The target is an archaeal protein annotated as a DNA polymerase beta subunit, or possibly one domain of it.

Target sequence: MIELARSWVSSLGFEVSAFLVGSYARGDFNLWSDVDIVLVSDVFSGNPLKRLENLDPPPGFQVIPLTVSEFRRLVEKRNPLAMEALEHGVVLRDDLRIRGGV

The site is mostly loops, bordered by helix and strand, and mixes hydrophobic side chains, charged groups and accessible backbone. The binder is an antibody Fv.

Starting sequences: VH: QVQLVQSGAEVKKPGASVKVSCKASGYTRTLGTINWMRQAPGQGLEWMGWILEINGATKYADKFQGRVTFTLDTSISTAYMELSRLRSDDTAVYYCARVEGKYLAFAYWGQGTLVTVSS VL: DVVMTQSPLSLPVTLGQPASISCRSSQSLVNGNGDNMLHWYLQKPGQSPQLLIYKVSNRFSGVPDRFSGSGSGTDFTLKISRVEAEDVGVYYCMQSVQSPRTFGQGTKLEIK

Predicted starting complex, target first:
């Protein structure tokens, strides 16, 4: 599952940071649990559902597409998902230096 | 094979606009960006910005913000760059190039379009 | 903006001999993945640029193995182990760690 998510994220031809969160990030063993990818990029605009159109994420993944400013705002508000992505999620890709890149 | 084919050379007067096309073929997944560069005669390469293939989102280099517009016509797989209020120092060869995820670099380039701005 | 500085700007080389081109950036090119976002292009006479090396050391498809890249952080090198006639042109390094994307000034390789 993690490698499938990593492969898909690596295929994206724009700058993006992506974090695996939820049951896979916490080490839960239920394979049918929701698996969330937090996908951060300034390519996104408008309705979140439209952001994912034609990106074709792998089956079984819920992808949460955020702009950088939206992600930063969620962190400022201590949103549980954003904090998990920032602090504990599995880093799939981090072009934008959201977690790493010192 | 991935191909980017650009429109032909143009001669313009100062103050006019130019629109260069970049027709893409040879790939099915539109998960990349079309980037635009220019190269003045005898000079190096200068990045102008990109347009996202999937939804038309744009990023412009600050130097060109307000003068350049990127658009897409997905029905014919063509990206466009329009530069307005042309000056003589806009004389250059303009290139489109495609970035896709594996490389994160300009993997495929168009053949270039010479734009000459003279009075 | 990240300033990219190449040396030498002119590189006459004897056919069959090695060549080396330096590229230095004004700041680190390391992104959040730990990748150095430094790429090399060749523009042959009368042609558009073509990608040679991406992310420092990875040869693009169809690029001969006599081309190799190395470096990290702010200092990078492109090497050609044995220069051939078709290697003539202008070589550019380019960074993609941040906007705007910026190129070095170019290094003109010529056979002397």

H: and L: mark heavy- and light-chain residues, target residues have no prefix, and numbering is sequential along each chain. Every structure and outcome here reflects a prediction of the interface, not an experiment.

Variant 1 makes the swap H:N55S in CDR-H2, where the asparagine only grazes V43. It ranks worse than the starting design, which remains the incumbent. No reliable pose emerges, so the cost of shortening this polar side chain goes unexplained.

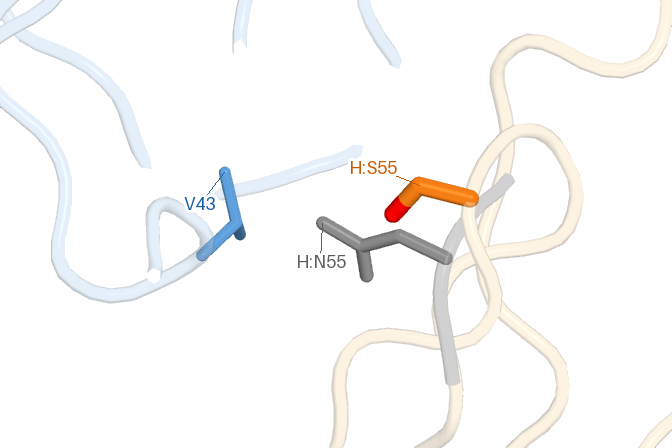
H:N55S beside V43, with the old side chain in gray, the new one in orange and target residues in blue. In every panel, a dashed line is a polar contact in that particular model; the text follows the consensus of the predictions, so the two can differ.

Variant 2 pairs H:R29I with L:V30Y. The arginine brushes S11, and the valine's backbone hydrogen-bonds to R97. Predicted binding is far weaker. The complex cannot be modelled with confidence; a bulky tyrosine might disturb CDR-L1, but either swap could be responsible.

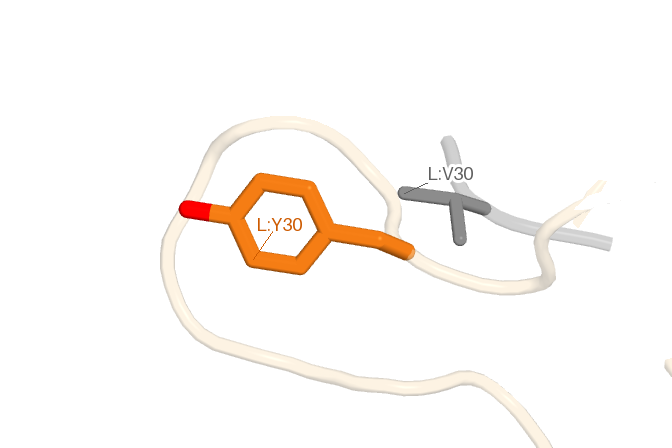
L:V30Y, with no target residue near enough to draw.

Variant 3 combines L:N31S, L:S96G and L:V97F. All three original residues make only glancing contact: L:N31 with D94, D95, R97 and G101, L:S96 with E15, and L:V97 with R97. The variant is expected to be a weaker binder. Its placement on the target is uncertain, leaving the cause open.

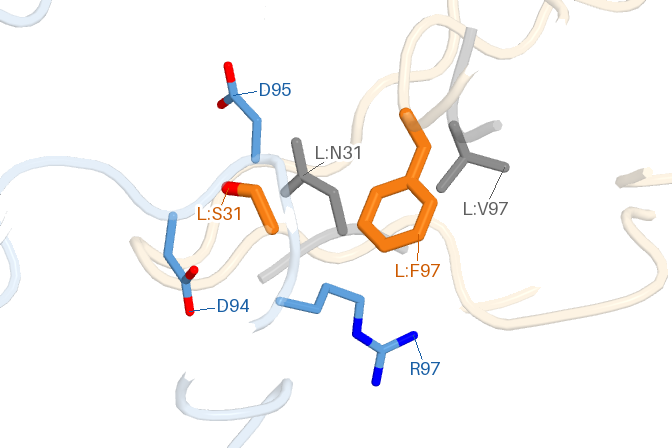
L:N31S and L:V97F with D94, D95 and R97.

Variant 4 carries H:R29N, H:W50I and L:S96H. H:W50 rests against V43, while H:R29 and L:S96 skim S11 and E15, respectively. The ranking is about the same, and the incumbent stays. Neither new heavy-chain residue holds a steady contact, and L:H96 still skims E15. Meanwhile H:T33 gains packing against F14 and a hydrogen bond to the G13 backbone, which may offset the missing tryptophan.

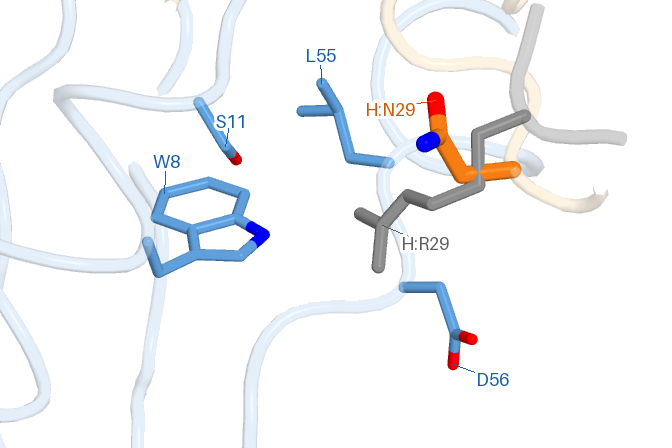
H:R29N with W8, S11, L55 and D56.

Variant 5 is H:L52I alone, at a CDR-H2 leucine lying against F14 and V43. Predicted binding is essentially unchanged, so the swap is not kept. Isoleucine covers the same hydrophobic pair. H:T33 and H:I54 now reach F14 and H:N55 hydrogen-bonds to the V43 backbone, while H:W50 leaves V43. This patch seems to accept either isomer.

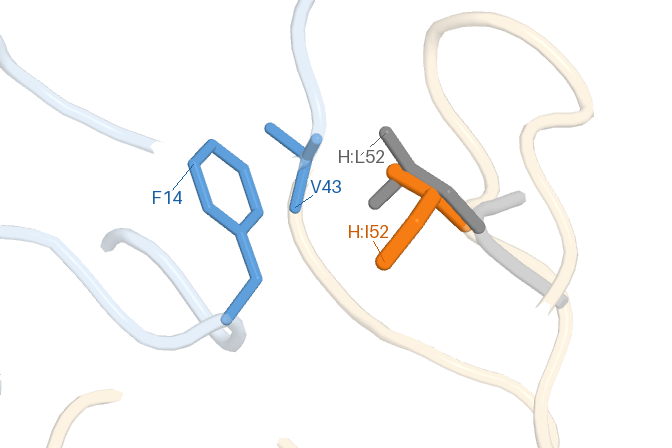
H:L52I next to F14 and V43.

Variant 6 joins H:A107D to L:N33D. The CDR-H3 alanine has no lasting target contact; the CDR-L1 asparagine sits against R93 and D94 and hydrogen-bonds to D95 and the D94 backbone. The modelled interface improves, making this the incumbent. H:D107 also lacks a steady partner. L:D33 keeps the packing and the bond to D94, but puts a negative charge near D95, normally a liability. Elsewhere H:T33 bonds to the G13 backbone, and H:W50 meets F14 and hydrogen-bonds to E15. These indirect gains may explain the result, though neither swap is isolated.

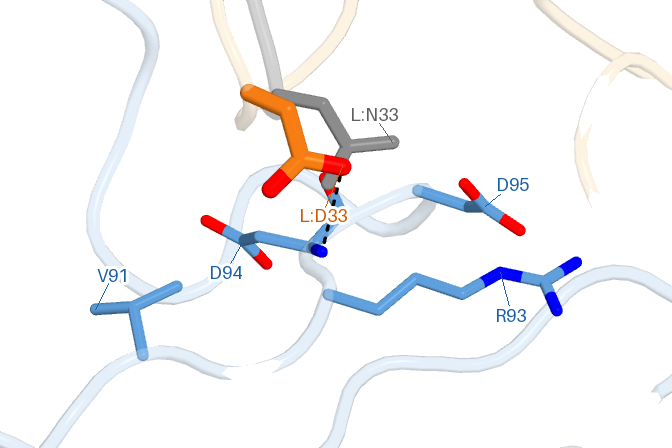
L:N33D among V91, R93, D94 and D95.

Variant 7 introduces H:T33D and L:S99T. H:T33 hydrogen-bonds to the G13 backbone, whereas L:S99 has no regular partner. It ranks far worse and is dropped. H:D33 only grazes G13 and F14, and nearby H:L31 loses its backbone bond to G13 and its packing with L12 and L55. New contacts (the L:T99 backbone to E15, H:L52 to V43, L:N31 to D95) apparently cannot make up for a loosened CDR-H1.

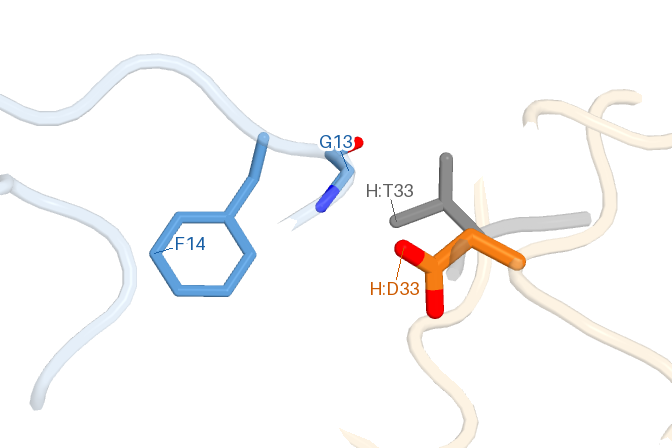
H:T33D beside G13 and F14.

Variant 8 makes the single swap L:M37K, at a CDR-L1 methionine with no consistent target contact. It is predicted to bind much more weakly, and the incumbent stands. There is no dependable pose, but one possibility is that methionine supports the antibody's own packing in a way charged lysine cannot.

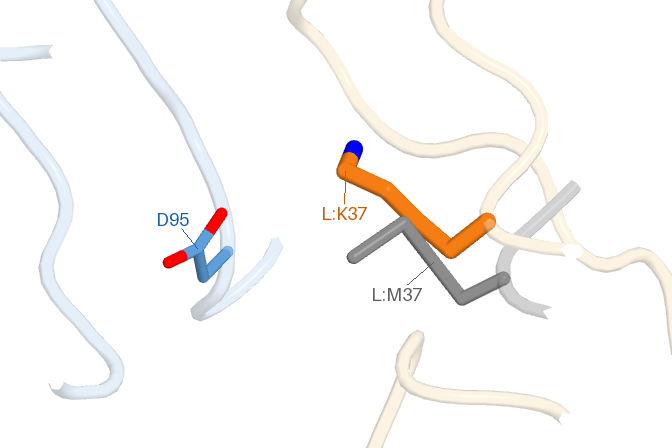
L:M37K shown with D95.

Variant 9 takes L:S99T by itself, replacing the CDR-L3 serine that lacks a steady contact. It is predicted to bind more tightly and becomes the incumbent. The threonine just reaches E15, and H:W50 loses its hydrogen bond to that residue, so the contacts do not explain the gain. The result does implicate H:T33D in variant 7, perhaps because a carboxylate is poorly suited to the G13 carbonyl and the F14 ring.

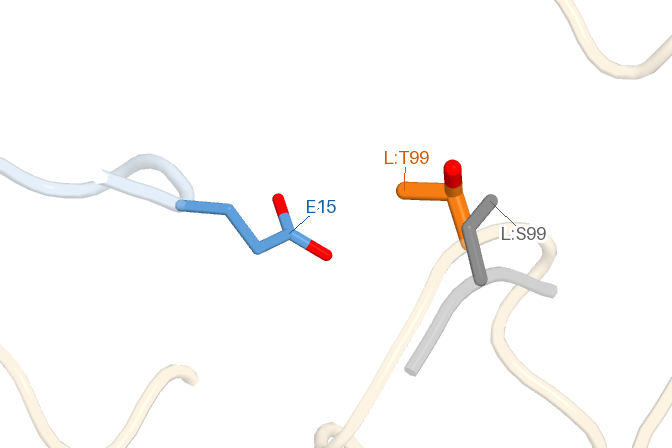
L:S99T near E15.

Variant 10 couples H:L31N with L:G32R. The leucine nestles against L12 and L55 and shares a backbone hydrogen bond with G13; the glycine shares one with D94. The modelled interface deteriorates sharply, and neither swap is kept. H:N31 retains the leucine's contacts, though it offers a polar amide to hydrophobic neighbours. L:R32 lies against D94, R97 and G100 without the backbone bond, bringing its positive charge close to R97, while L:D33 loses its R93 packing and its bond to D94. Both changes plausibly contribute.

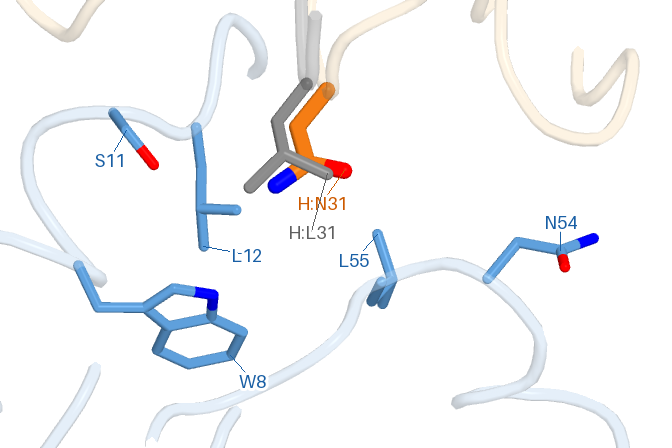
H:L31N with W8, S11, L12, N54 and L55.

Variant 11 alters CDR-H2 with H:L52Y and H:N55D. In the incumbent, the leucine contacts F14 and the asparagine has no stable partner. Predicted binding is much weaker, with no trustworthy pose. Crowding by tyrosine or the added negative charge could be the cause, and the two cannot be separated.

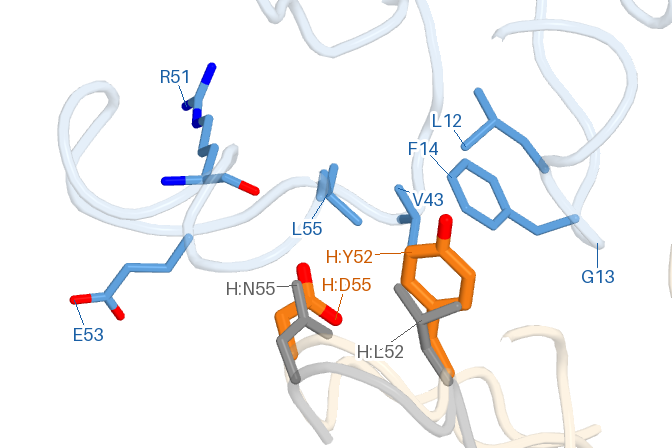
H:L52Y and H:N55D laid onto the earlier design's pose, with target residues including F14, V43, E53 and L55.

Variant 12 contains H:T33S and H:K102F. The threonine bonds to the G13 backbone; the CDR-H3 lysine lies along S10 and R93 and pairs with S10 through a backbone hydrogen bond. This variant ranks far worse, and its binding geometry is unresolved. A rigid, nonpolar ring may fit poorly between those polar residues, or the threonine methyl may matter.

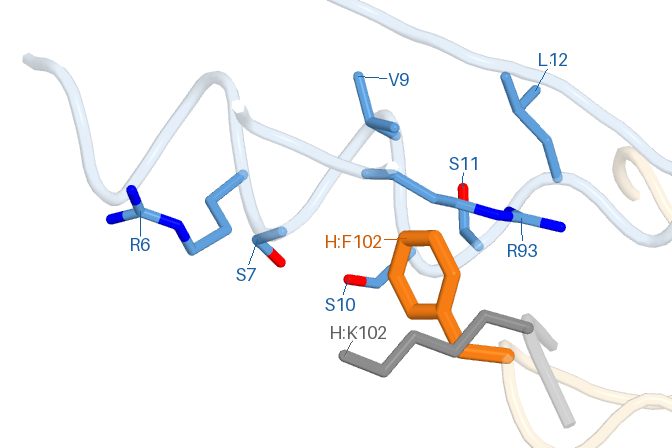
H:K102F overlaid on the earlier design's pose, with target residues including R6, S7, S10 and R93.

Variant 13 brings together H:L52I, H:K102N and the reversion L:D33N. H:L52 touches F14, H:K102 engages S10 and R93, and L:D33 contacts R93 and D94 beside the like-charged D95. The variant is expected to be a stronger binder and takes over as incumbent. H:I52 spans F14 and V43, and H:N102 preserves the lysine's contacts. L:N33 gives up R93 but keeps D94 and hydrogen-bonds to D95. H:I54 gains F14 packing and a backbone bond to N54, while H:T33 releases G13 and H:W50 releases V43. Relieved repulsion and a snugger CDR-H2 are plausible reasons, but no single swap earns the credit.

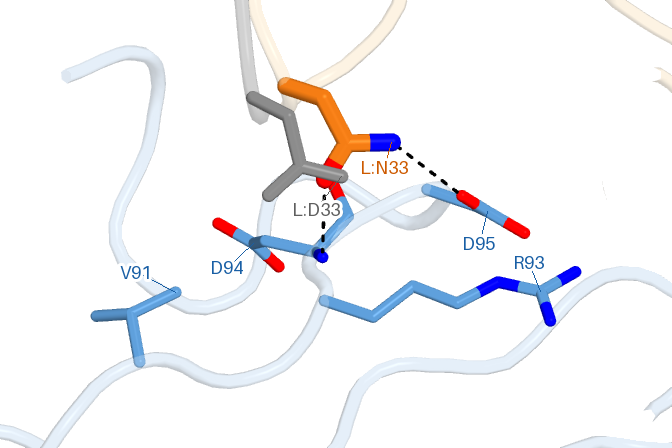
L:D33N among V91, R93, D94 and D95.

Variant 14 applies H:R29G, H:N102H and L:R101Y. H:R29 brushes W8 and S11, H:N102 holds S10 and R93, and L:R101 in CDR-L3 forms a salt bridge with E15. It is predicted to bind far more weakly and is set aside. The glycine makes no steady contact, while the histidine keeps its predecessor's contacts and adds a bond to the S10 backbone. Tyrosine rests on E15 but cannot pair with its charge, and H:L31 loses L12, G13 and L55. These losses probably outweigh the contacts gained by H:T33, H:W50 and L:N31.

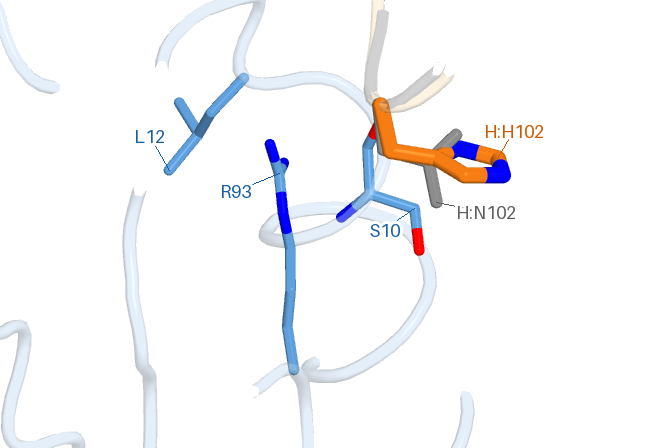
H:N102H with S10, L12 and R93.

Variant 15 changes CDR-H3 through H:V99Y and H:E100N. The valine sits against G13, and the glutamate lightly touches S11 and G13. The ranking is far worse, and no convincing pose is found. Tyrosine may be too large so near the target backbone, although removing the neighbouring charge could also matter.

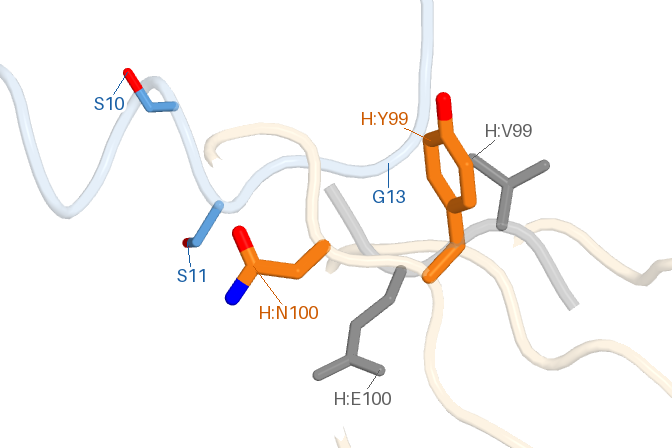
H:V99Y and H:E100N with S10, S11 and G13.

Variant 16 groups H:L31W, H:G32N and H:I52W. H:L31 contacts S11, L12 and L55 and bonds to G13, H:G32 grazes G13, and H:I52 covers F14 and V43. The modelled interface deteriorates greatly, so the incumbent holds. H:W31 keeps L12, G13 and L55, reaches W8 and bonds to the N54 and L55 backbones. H:W52 adds L55, H:T33 and H:W50 gain contacts, and H:N32 has no steady partner. However, H:I54 loses its packing with F14 and L55 and its bond to N54. The large rings may displace it, or losing glycine may strain CDR-H1.

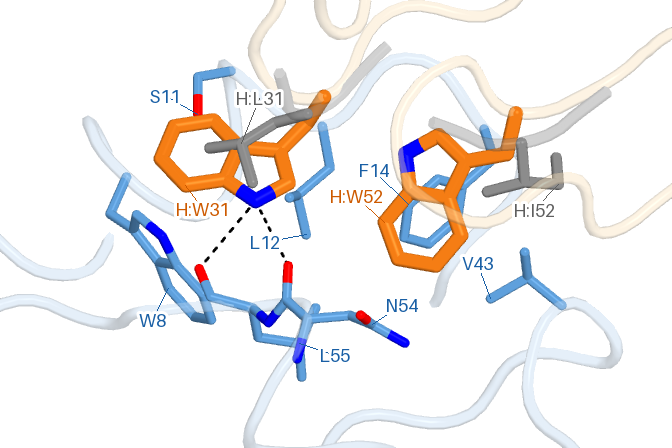
H:L31W and H:I52W with W8, S11, L12, F14, V43, N54 and L55.

The best design overall is variant 13, which carries H:L52I, H:K102N, H:A107D and L:S99T, with L:N33 restored. It ranks far better than the start, and its interface is predicted with moderate confidence.

Final sequences: VH: QVQLVQSGAEVKKPGASVKVSCKASGYTRTLGTINWMRQAPGQGLEWMGWIIEINGATKYADKFQGRVTFTLDTSISTAYMELSRLRSDDTAVYYCARVEGNYLAFDYWGQGTLVTVSS VL: DVVMTQSPLSLPVTLGQPASISCRSSQSLVNGNGDNMLHWYLQKPGQSPQLLIYKVSNRFSGVPDRFSGSGSGTDFTLKISRVEAEDVGVYYCMQSVQTPRTFGQGTKLEIK

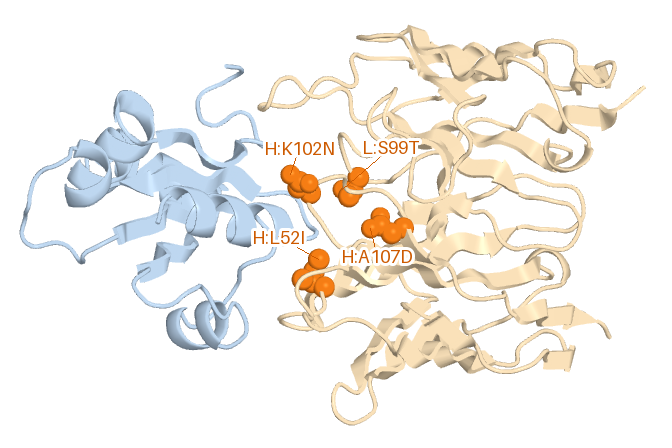
The final complex, with the target in pale blue, the binder in pale orange and side chains that differ from the start as orange spheres.

Against this target, the predictions favor medium-sized aliphatic side chains over the hydrophobic loops: H:L31 on L12 and L55, H:I52 (or leucine) on F14 and V43, H:I54 on F14 and L55, H:V99 on G13, and H:L104 across G13 to E15. They also favor preserving the backbone hydrogen bonds from H:L31 to G13, H:N102 to S10, L:V30 to R97 and L:G32 to D94. The polar edge is served by asparagine or lysine at H:102, glycine at L:32, and arginine at L:101 opposite E15. Asparagine at L:33 offers D95 a hydrogen bond, though aspartate is tolerated, and threonine is preferred to serine at L:99.

The predictions disfavor lysine at L:37, serine at H:55 and, by inference, aspartate at H:33. Large aromatics at H:31, H:52 or H:99, arginine at L:32 and loss of the E15 salt bridge also look worth avoiding, although each is tested only alongside other swaps.